# Nanobody mutations at the surface of a Shewanella ABM domain

## The target and its site

The target was an ABM domain-containing protein from Shewanella. Its site was a largely hydrophobic surface where helices lie beside β-strands, and the binder was a 124-residue nanobody (VHH). Binding was never measured; every structure and outcome here came from a prediction model.

Target sequence: MGQLWINAGLVTEAGLDTDEVRLALHTLAASTVKEAGCIKFEVLQHQDNPSRFTLWEHWVSSDALSAHFEAEHTLAYLARNLTKVTYIENLTMVTNEEK

Starting nanobody sequence: QVQLQESGGGLVQAGGSLKLSCTASGLLFYILLEGWFRQIARKKREFVASIRRIGGSTNYLDSVKGRFIISRDDAKNTLYLQMNSLKPEDTAVYYCAATYSFSFTTDEEAYQYWGQGTQVTVSS

Predicted starting complex, target first:
């Protein structure tokens, strides 16, 4: 029902230039943060394996995340086949109080 | 994360029909391609059909094209396989599968999530 916290792992597809993928992900993030339902969309590159990336996402609702996957900038990125998803985690903010 | 559960298998005479269902739960938004595979005896699982969650485009194994129809009900998070004009050679355990991949793939290793399978037996 409420907001979504997402952590996603990506890996560069075999044979592709990691620098090209990094730039493409930067562009995706720049467009994604303008979506009305996007609270946070950050791309981090792994120091110990630069071909790997972690997405750190926060969305106002499940509908917002669904709209993201229908957005032109998202579909354009996906169609390039630059990365493979290795994991997706749905997360809850740690607080000093239960909900 | 994602759980898949098949139902609808059974015994049917050749020429008959069955409709398989696969209900999905968990974090589904990143699942972009869903499909059906089947396993005959002790062989590798064989691709049967797939559908993209966005746009609904489909891909079929040639031997089932025209006889099998894959579809989704988005509201119920349920994947279907309508199997018509069934033949004894269609006898198999049918598995639903899901992947984060946007591109069509028939490779079972590309699918991250699997159901437990449902038996379809077509008698002559």
């Amino acid at each position: 029902m409420g907001q979504l916290w997402i952590n996603a792992g990506l890996v560069t597809e075999a044979g592709l230039d990691t620098d090209e993928v990094r730039l493409a992900l930067h562009t995706l993030a720049a467009s994604t943060v303008k979506e009305a339902g996007c609270i946070k969309f950050e791309v981090l590159q792994h120091q110990d394996n630069p071909s790997r990336f972690t997405l750190w996402e926060h969305w106002v609702s499940s509908d917002a995340l669904s709209a993201h996957f229908e957005a032109e900038h998202t579909l354009a990125y996906l169609a390039r086949n630059l990365t493979k998803v290795t994991y997706i985690e749905n997360l809850t903010m740690v607080t000093n109080e239960e909900k | 994360q994602v759980q898949l559960q098949e139902s609808g298998g059974g015994l049917v005479q050749a020429g008959g029909s069955l409709k398989l269902s696969c209900t999905a739960s968990g974090l589904l938004f990143y699942i972009l391609l869903e499909g059906w595979f089947r396993q005959i005896a002790r062989k590798k699982r064989e691709f049967v059909a797939s559908i993209r969650r966005i746009g609904g485009s489909t891909n079929y194994l040639d031997s089932v094209k025209g006889r099998f129809i894959i579809s989704r009900d988005d509201a119920k998070n349920t994947l279907y396989l309508q199997m018509n004009s069934l033949k004894p050679e269609d006898t198999a355990v049918y598995y639903c599968a899901a992947t984060y991949s946007f591109s069509f793939t028939t490779d079972e290793e590309a699918y991250q999530y699997w159901g437990q399978g449902t038996q379809v037996t077509v008698s002559s």

Numbering is sequential along each chain, rather than by an antibody scheme. On the target, the helices presented Ser62, Leu65, Ser66, Phe69, Glu70, Leu75, Leu78 and Ala79. The strands presented Leu4, Ile6, Lys84 to Ile88 and Asn90, and a loop supplied Asn81. Each step mutated the nanobody and was compared with the working design, the best-ranked sequence up to that point.

## CDR1 between the helices and strands

In step 1, with Leu27Thr and Tyr30Val in place, predicted binding fell sharply. Leu27 had rested on target Ile6, Ile88 and Asn90, while Tyr30 had covered target Ile6, Leu65, Phe69 and Ile88 and hydrogen-bonded to Glu57. The variant could not be placed reliably, perhaps because two short, β-branched side chains left this hydrophobic patch underfilled.

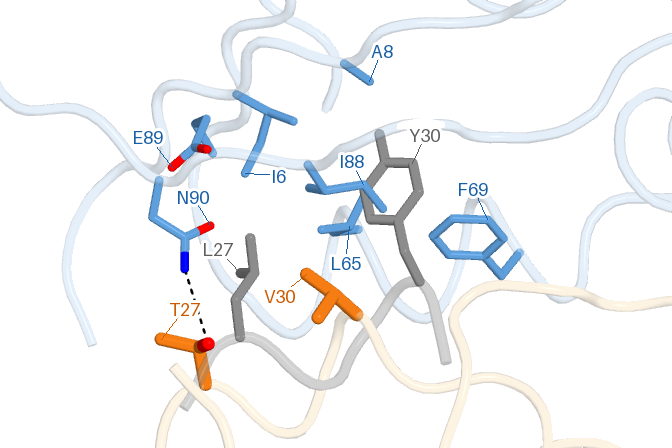
Tyr30Val and Leu27Thr near target Ile6, Leu65, Phe69 and Ile88, with old side chains gray, new ones orange and target residues blue. The close-ups each come from a single predicted structure, whose polar contacts are dashed; the text goes by what most predictions agree on, which may be fewer bonds.

Step 2 paired Tyr30Ile with Leu32Phe and probably bound far more loosely than the working design. Leu32 had lain against target Phe69 and Leu78. Both replacements were hydrophobic, yet no dependable binding position emerged, suggesting that shape or the tyrosine hydroxyl mattered as well.

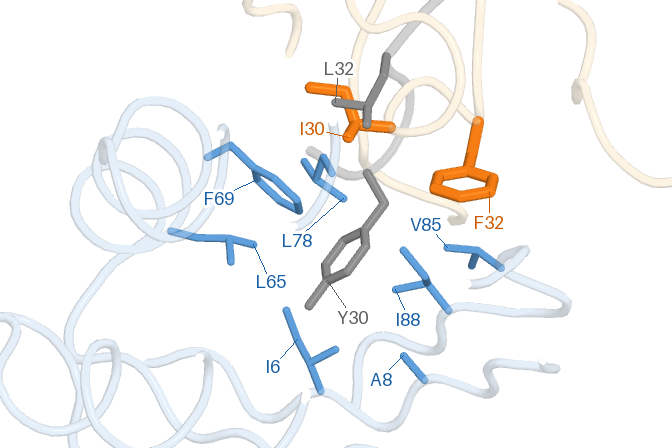
Tyr30Ile and Leu32Phe near target Ile6, Leu65, Phe69 and Leu78.

For the Phe29Leu, Tyr30Asp and Ser103His variant of step 3, the expected binding was weaker. Phe29 had contacted target Ser62 and Leu65, and CDR3 Ser103 had hydrogen-bonded to target Asn81. The new arrangement was uncertain; placing a carboxylate among the nonpolar neighbours of position 30 may have been costly.

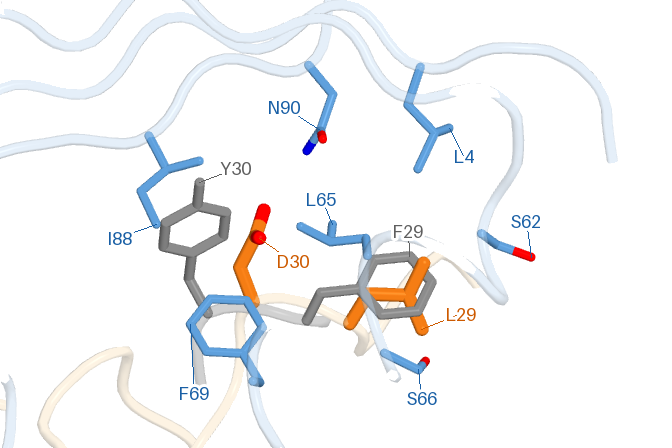
Tyr30Asp and Phe29Leu near target Ser62, Leu65, Phe69 and Ile88.

## CDR3 on the strand and CDR1 on the helix

In the model, Tyr100Lys with Ser103Ala (step 4) appeared to leave the nanobody much worse at binding. Tyr100 had lain over target Val85 and Ile88, a nonpolar surface that a flexible, charged lysine would probably cover poorly. Alanine also lacked the hydroxyl that had engaged target Asn81. No trustworthy complex resulted, and the starting sequence remained the working design.

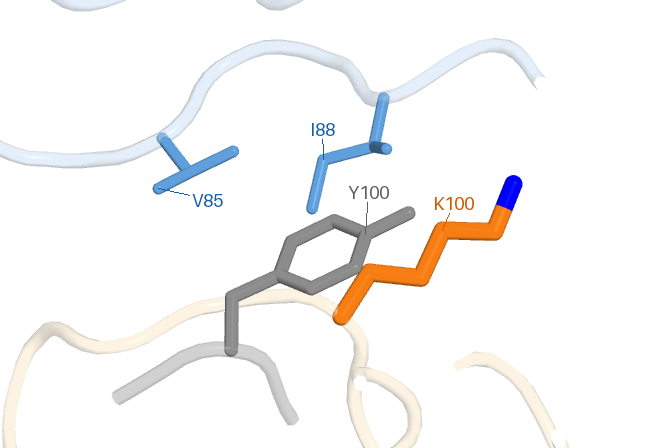
Tyr100Lys beside target Val85 and Ile88.

The complex bearing Phe29Pro and Ala110Glu (step 5) was likely tighter, and both mutations were carried forward. Pro29 sat on target Leu65 and Ser66, where phenylalanine had met Ser62 and Leu65. Ala110 had made no lasting contact, whereas Glu110 formed a salt bridge with target Lys84. Tyr30 switched its hydrogen bond from target Glu57 to Asn90, and Leu27 left target Ile6 and Ile88. The charge pair, a loop stiffened by proline, or both could have supplied the gain.

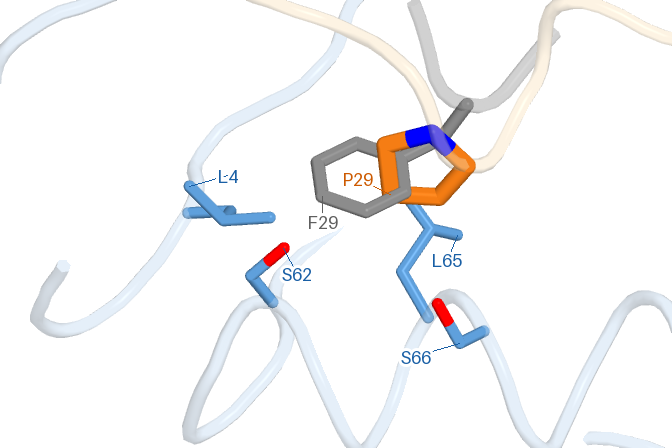
Phe29Pro near target Ser62, Leu65 and Ser66.

With Pro29Tyr and Phe102Ile in place (step 6), modelled binding dropped steeply. Tyr29 contacted target Ser62 and Leu65 instead of Leu65 and Ser66. Phe102 had spanned target Leu75 and Leu78, but isoleucine reached only Leu78, and Tyr30 lost its bond to target Asn90. Reduced coverage of the helix plausibly contributed.

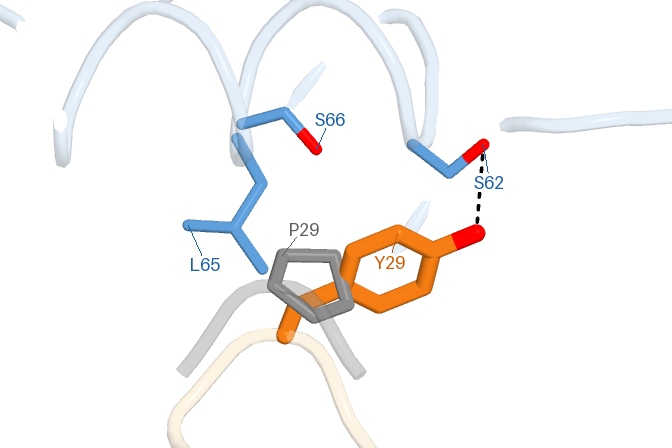
Pro29Tyr near target Ser62, Leu65 and Ser66.

Step 7, Tyr100Gln with Ser103Ala, was probably far looser than the working design. Tyr100 had by then added a hydrogen bond to the backbone of target Thr86 to its packing on Val85 and Ile88. As in step 4, the variant had no well-defined position. Loss of the ring was a likely cause, although both steps also shared Ser103Ala.

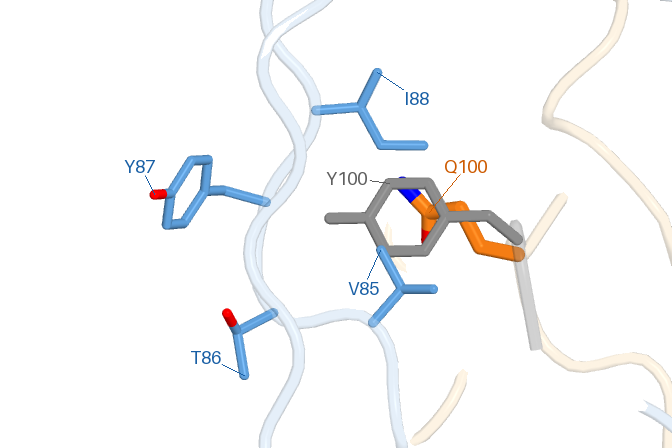
Tyr100Gln beside target Val85, Thr86, Tyr87 and Ile88.

For Pro29Gln, Leu32Tyr and Tyr100Trp (step 8), binding was expected to be weaker. Gln29 hydrogen-bonded to target Ser62 and Ser66 and extended to Phe69. Tyr32 added target Leu78 to its Phe69 contact, and Trp100 spread from target Val85 to Ile88. Tyr30 traded target Asn90 for Glu57. These richer contacts did not explain the decline, and the step 5 sequence was retained.

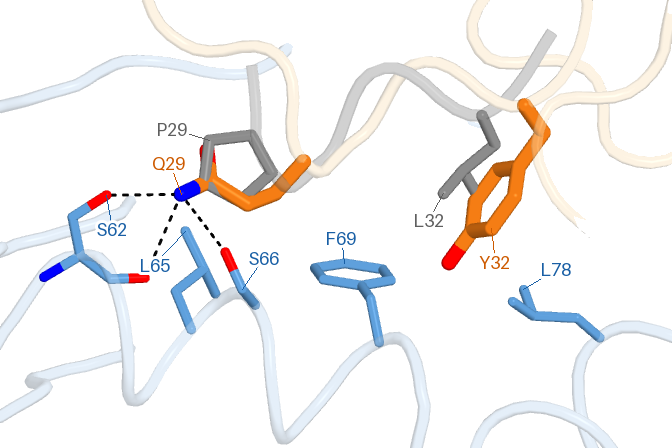
Pro29Gln and Leu32Tyr near target Ser62, Ser66, Phe69 and Leu78.

## The rim and the hydrophobic centre

In the model, Leu27Ile with Ser103Pro (step 9) appeared to make the nanobody better at binding, and this became the working design. Ile27 reached target Asn90, where leucine had no longer held a stable contact. Pro103 gave up the hydrogen bond to target Asn81 and only grazed it, so that bond seemed dispensable, at least with a proline that might brace CDR3. Tyr30 moved its hydrogen bond from target Asn90 back to Glu57 and gained packing on Glu57 and Leu65.

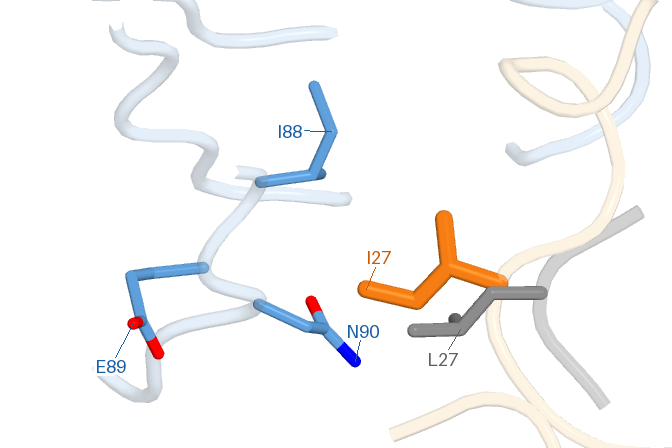
Leu27Ile near target Ile88, Glu89 and Asn90.

The complex carrying Ile54Met and Phe102Ile (step 10) was likely much looser. CDR2 Ile54 had touched target Glu70, and Phe102 had covered target Leu75, Leu78 and Ala79. The variant could not be positioned with confidence. Phe102Ile had also featured in the large decline of step 6, which suggested, without proving, that this helix favored a ring.

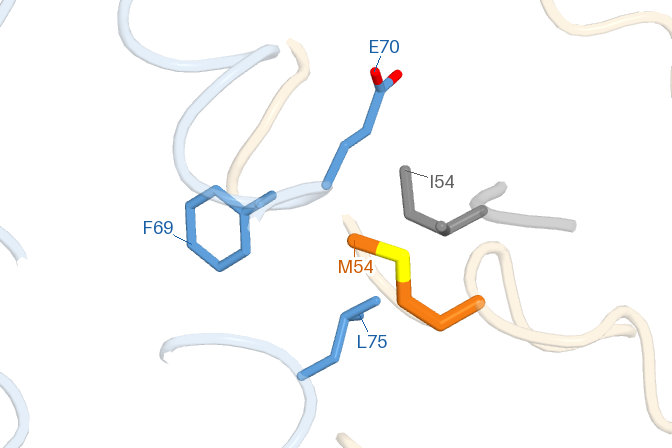
Ile54Met near target Phe69, Glu70 and Leu75.

With Tyr30His and Tyr100Lys in place (step 11), computed binding fell markedly. Both tyrosines had contacted target Ile88, with Tyr30 also covering Leu65 and Phe69 and Tyr100 covering Val85. The resulting placement was unreliable, consistent with more polar side chains being ill suited to this nonpolar centre.

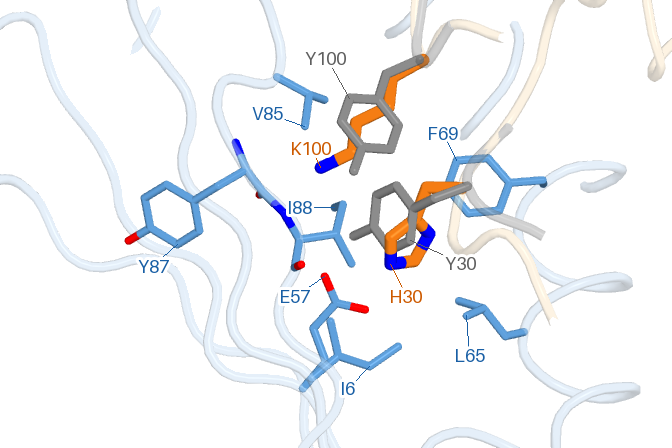
Tyr30His and Tyr100Lys, overlaid on the earlier design's pose, near target Glu57, Phe69, Val85 and Ile88.

Step 12 combined Pro29Leu with Leu32Phe and was probably far looser than the working design. Leu29 kept target Leu65 and added Ile6, Phe32 met target Phe69 and Leu78 just as leucine had, and Tyr30 lost target Leu65. Such modest changes hardly accounted for the size of the decline; lost loop rigidity or crowding at position 32 were possible causes.

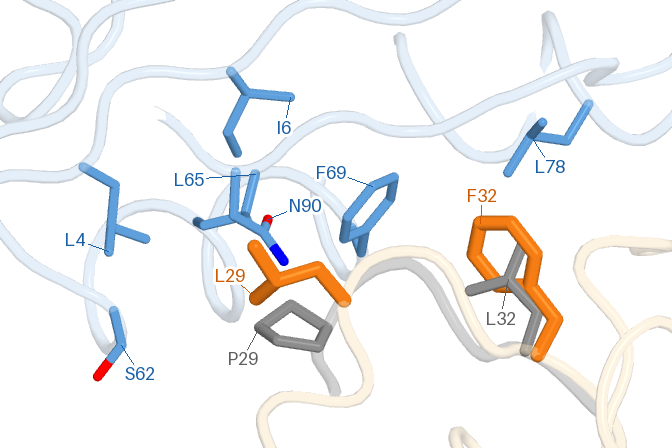
Pro29Leu and Leu32Phe near target Ile6, Leu65, Phe69 and Leu78.

For the Ile27Tyr, Tyr30His and Ile54Pro variant of step 13, much weaker binding was expected. Tyr27 lost target Asn90 and found no stable partner. His30 lay among target Ile6, Leu65, Phe69 and Ile88 but lacked the hydrogen bond to Glu57, and Pro54 contacted target Leu75 instead of Glu70. Histidine may have been too short to supply the tyrosine's polar anchor.

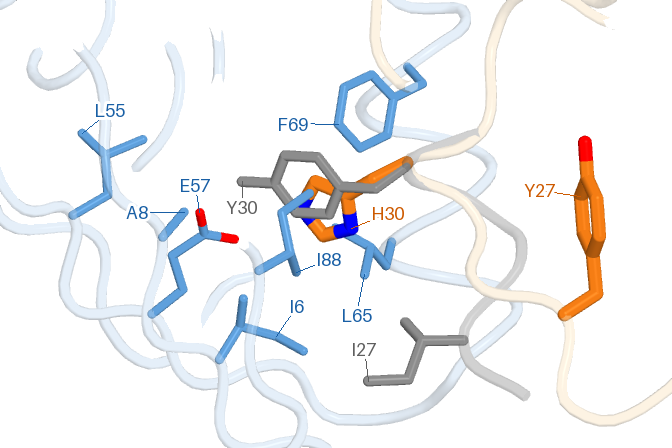
Tyr30His and Ile27Tyr near target Ile6, Glu57, Leu65, Phe69 and Ile88.

In the model, Leu32Ser with Pro103Ile (step 14) appeared to leave the nanobody far worse at binding. Serine removed the hydrophobic bulk that had met target Phe69 and Leu78, while isoleucine probably loosened CDR3 near target Asn81. No credible pose was available to test either idea, and the step 9 sequence stayed in place.

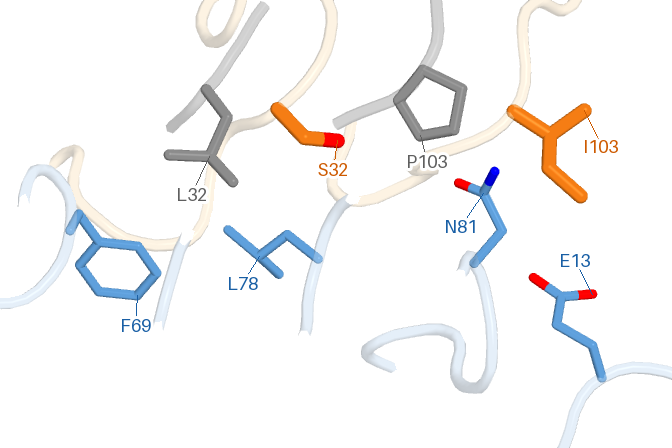
Leu32Ser and Pro103Ile near target Phe69, Leu78 and Asn81.

## The strand around Ile88 and its neighbours

The complex bearing Glu34Met, Thr99Ser and Tyr100Trp (step 15) was likely tighter, and all three mutations entered the working design. Positions 34 and 99 made no persistent target contact before or after. Trp100 kept target Val85 and Ile88 and added Thr86 and Tyr87. Ile27 gained target Leu4, while Tyr30 left target Glu57 and Leu65 to pack against and hydrogen-bond with Asn90. The broad indole may have helped, but it had also been present in the decline of step 8, so its partner mutations evidently mattered too.

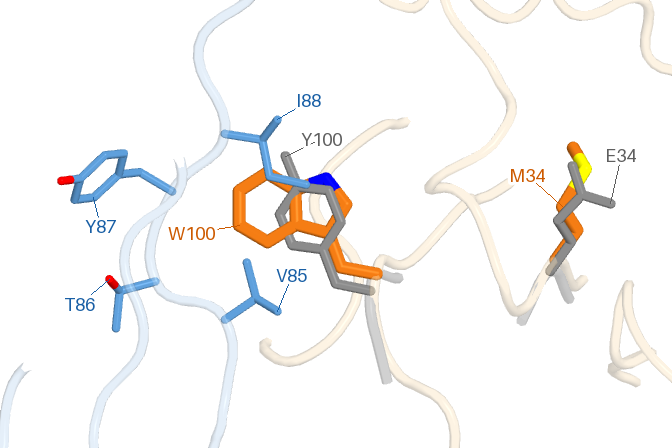
Tyr100Trp and Glu34Met, shown with target Val85, Thr86, Tyr87 and Ile88.

With Tyr30Phe, Trp100His and Phe102Gly in place (step 16), predicted binding fell heavily. The mutations removed the hydroxyl that had bonded to target Asn90, shrank the ring over target Val85 to Ile88, and deleted the side chain covering target Leu75, Leu78 and Ala79. The variant had no reliable placement, and any of these losses could have been responsible.

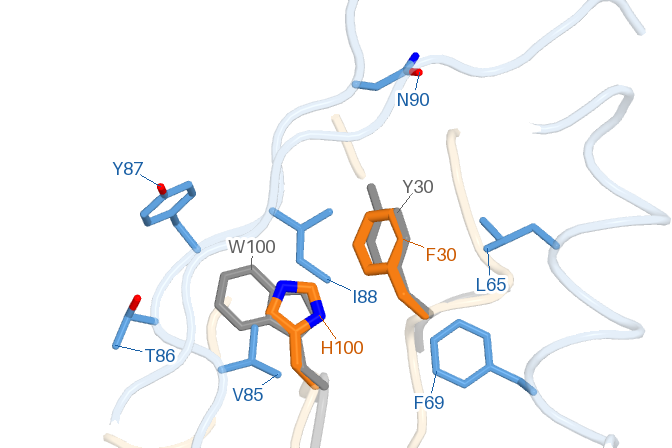
Tyr30Phe and Trp100His near target Phe69, Val85, Ile88 and Asn90.

Step 17, Ile27Leu with Ile54Thr, was probably indistinguishable from the working design in binding and was not adopted. Leu27 contacted target Ile6 instead of Leu4 and Asn90, and Thr54 kept isoleucine's contact with target Leu75. Tyr30 swapped target Asn90 for Glu57, and framework Gln1 gained a hydrogen bond to the backbone of target Ile88. These exchanges apparently balanced out.

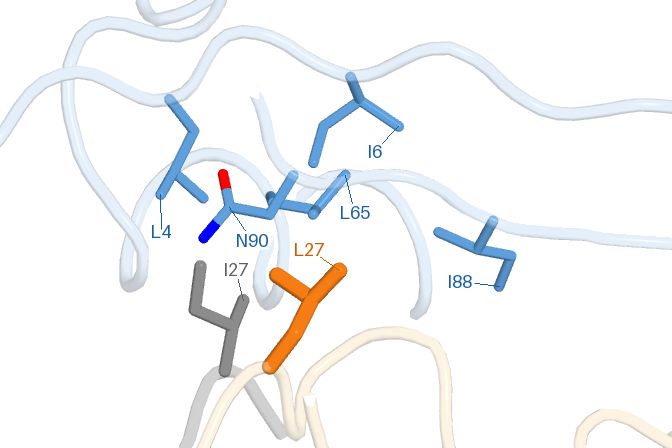
Ile27Leu near target Leu4, Ile6 and Asn90.

## The assembled interface

The best design overall came from step 15. It carried Leu27Ile, Phe29Pro, Glu34Met, Thr99Ser, Tyr100Trp, Ser103Pro and Ala110Glu, had a confidently modelled interface, and was predicted to bind far better than the starting nanobody.

Final nanobody sequence: QVQLQESGGGLVQAGGSLKLSCTASGILPYILLMGWFRQIARKKREFVASIRRIGGSTNYLDSVKGRFIISRDDAKNTLYLQMNSLKPEDTAVYYCAASWSFPFTTDEEEYQYWGQGTQVTVSS

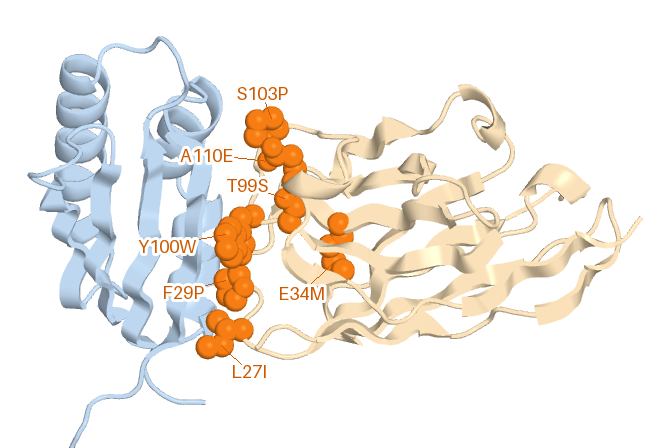
The whole final complex, with the target pale blue, the nanobody pale orange and side chains that differ from the start as orange spheres.

Because mutations always came in groups, preferences at individual positions remained inferences. The predictions favored three aromatic anchors on the nanobody. Tyr30 covered target Phe69 and Ile88 while offering its hydroxyl to Asn90 or Glu57, a large ring at position 100 lay along target Val85 to Ile88, and Phe102 covered target Leu75, Leu78 and Ala79.

Around these, the predictions favored a medium aliphatic residue at 27, proline at 29 against target Leu65, leucine at 32 against target Phe69, proline at 103, and glutamate at 110 opposite target Lys84. Position 54 accepted isoleucine or threonine beside target Leu75.

They disfavored variants that replaced Tyr30, put lysine, glutamine or histidine at 100, shrank Phe102, exchanged Pro29 for a larger residue, or made position 32 aromatic or small and polar. Extra contacts alone did not ensure better predicted binding: this target appeared to want rings on its nonpolar patches, closely fitted residues around them and a complementary charge at the rim.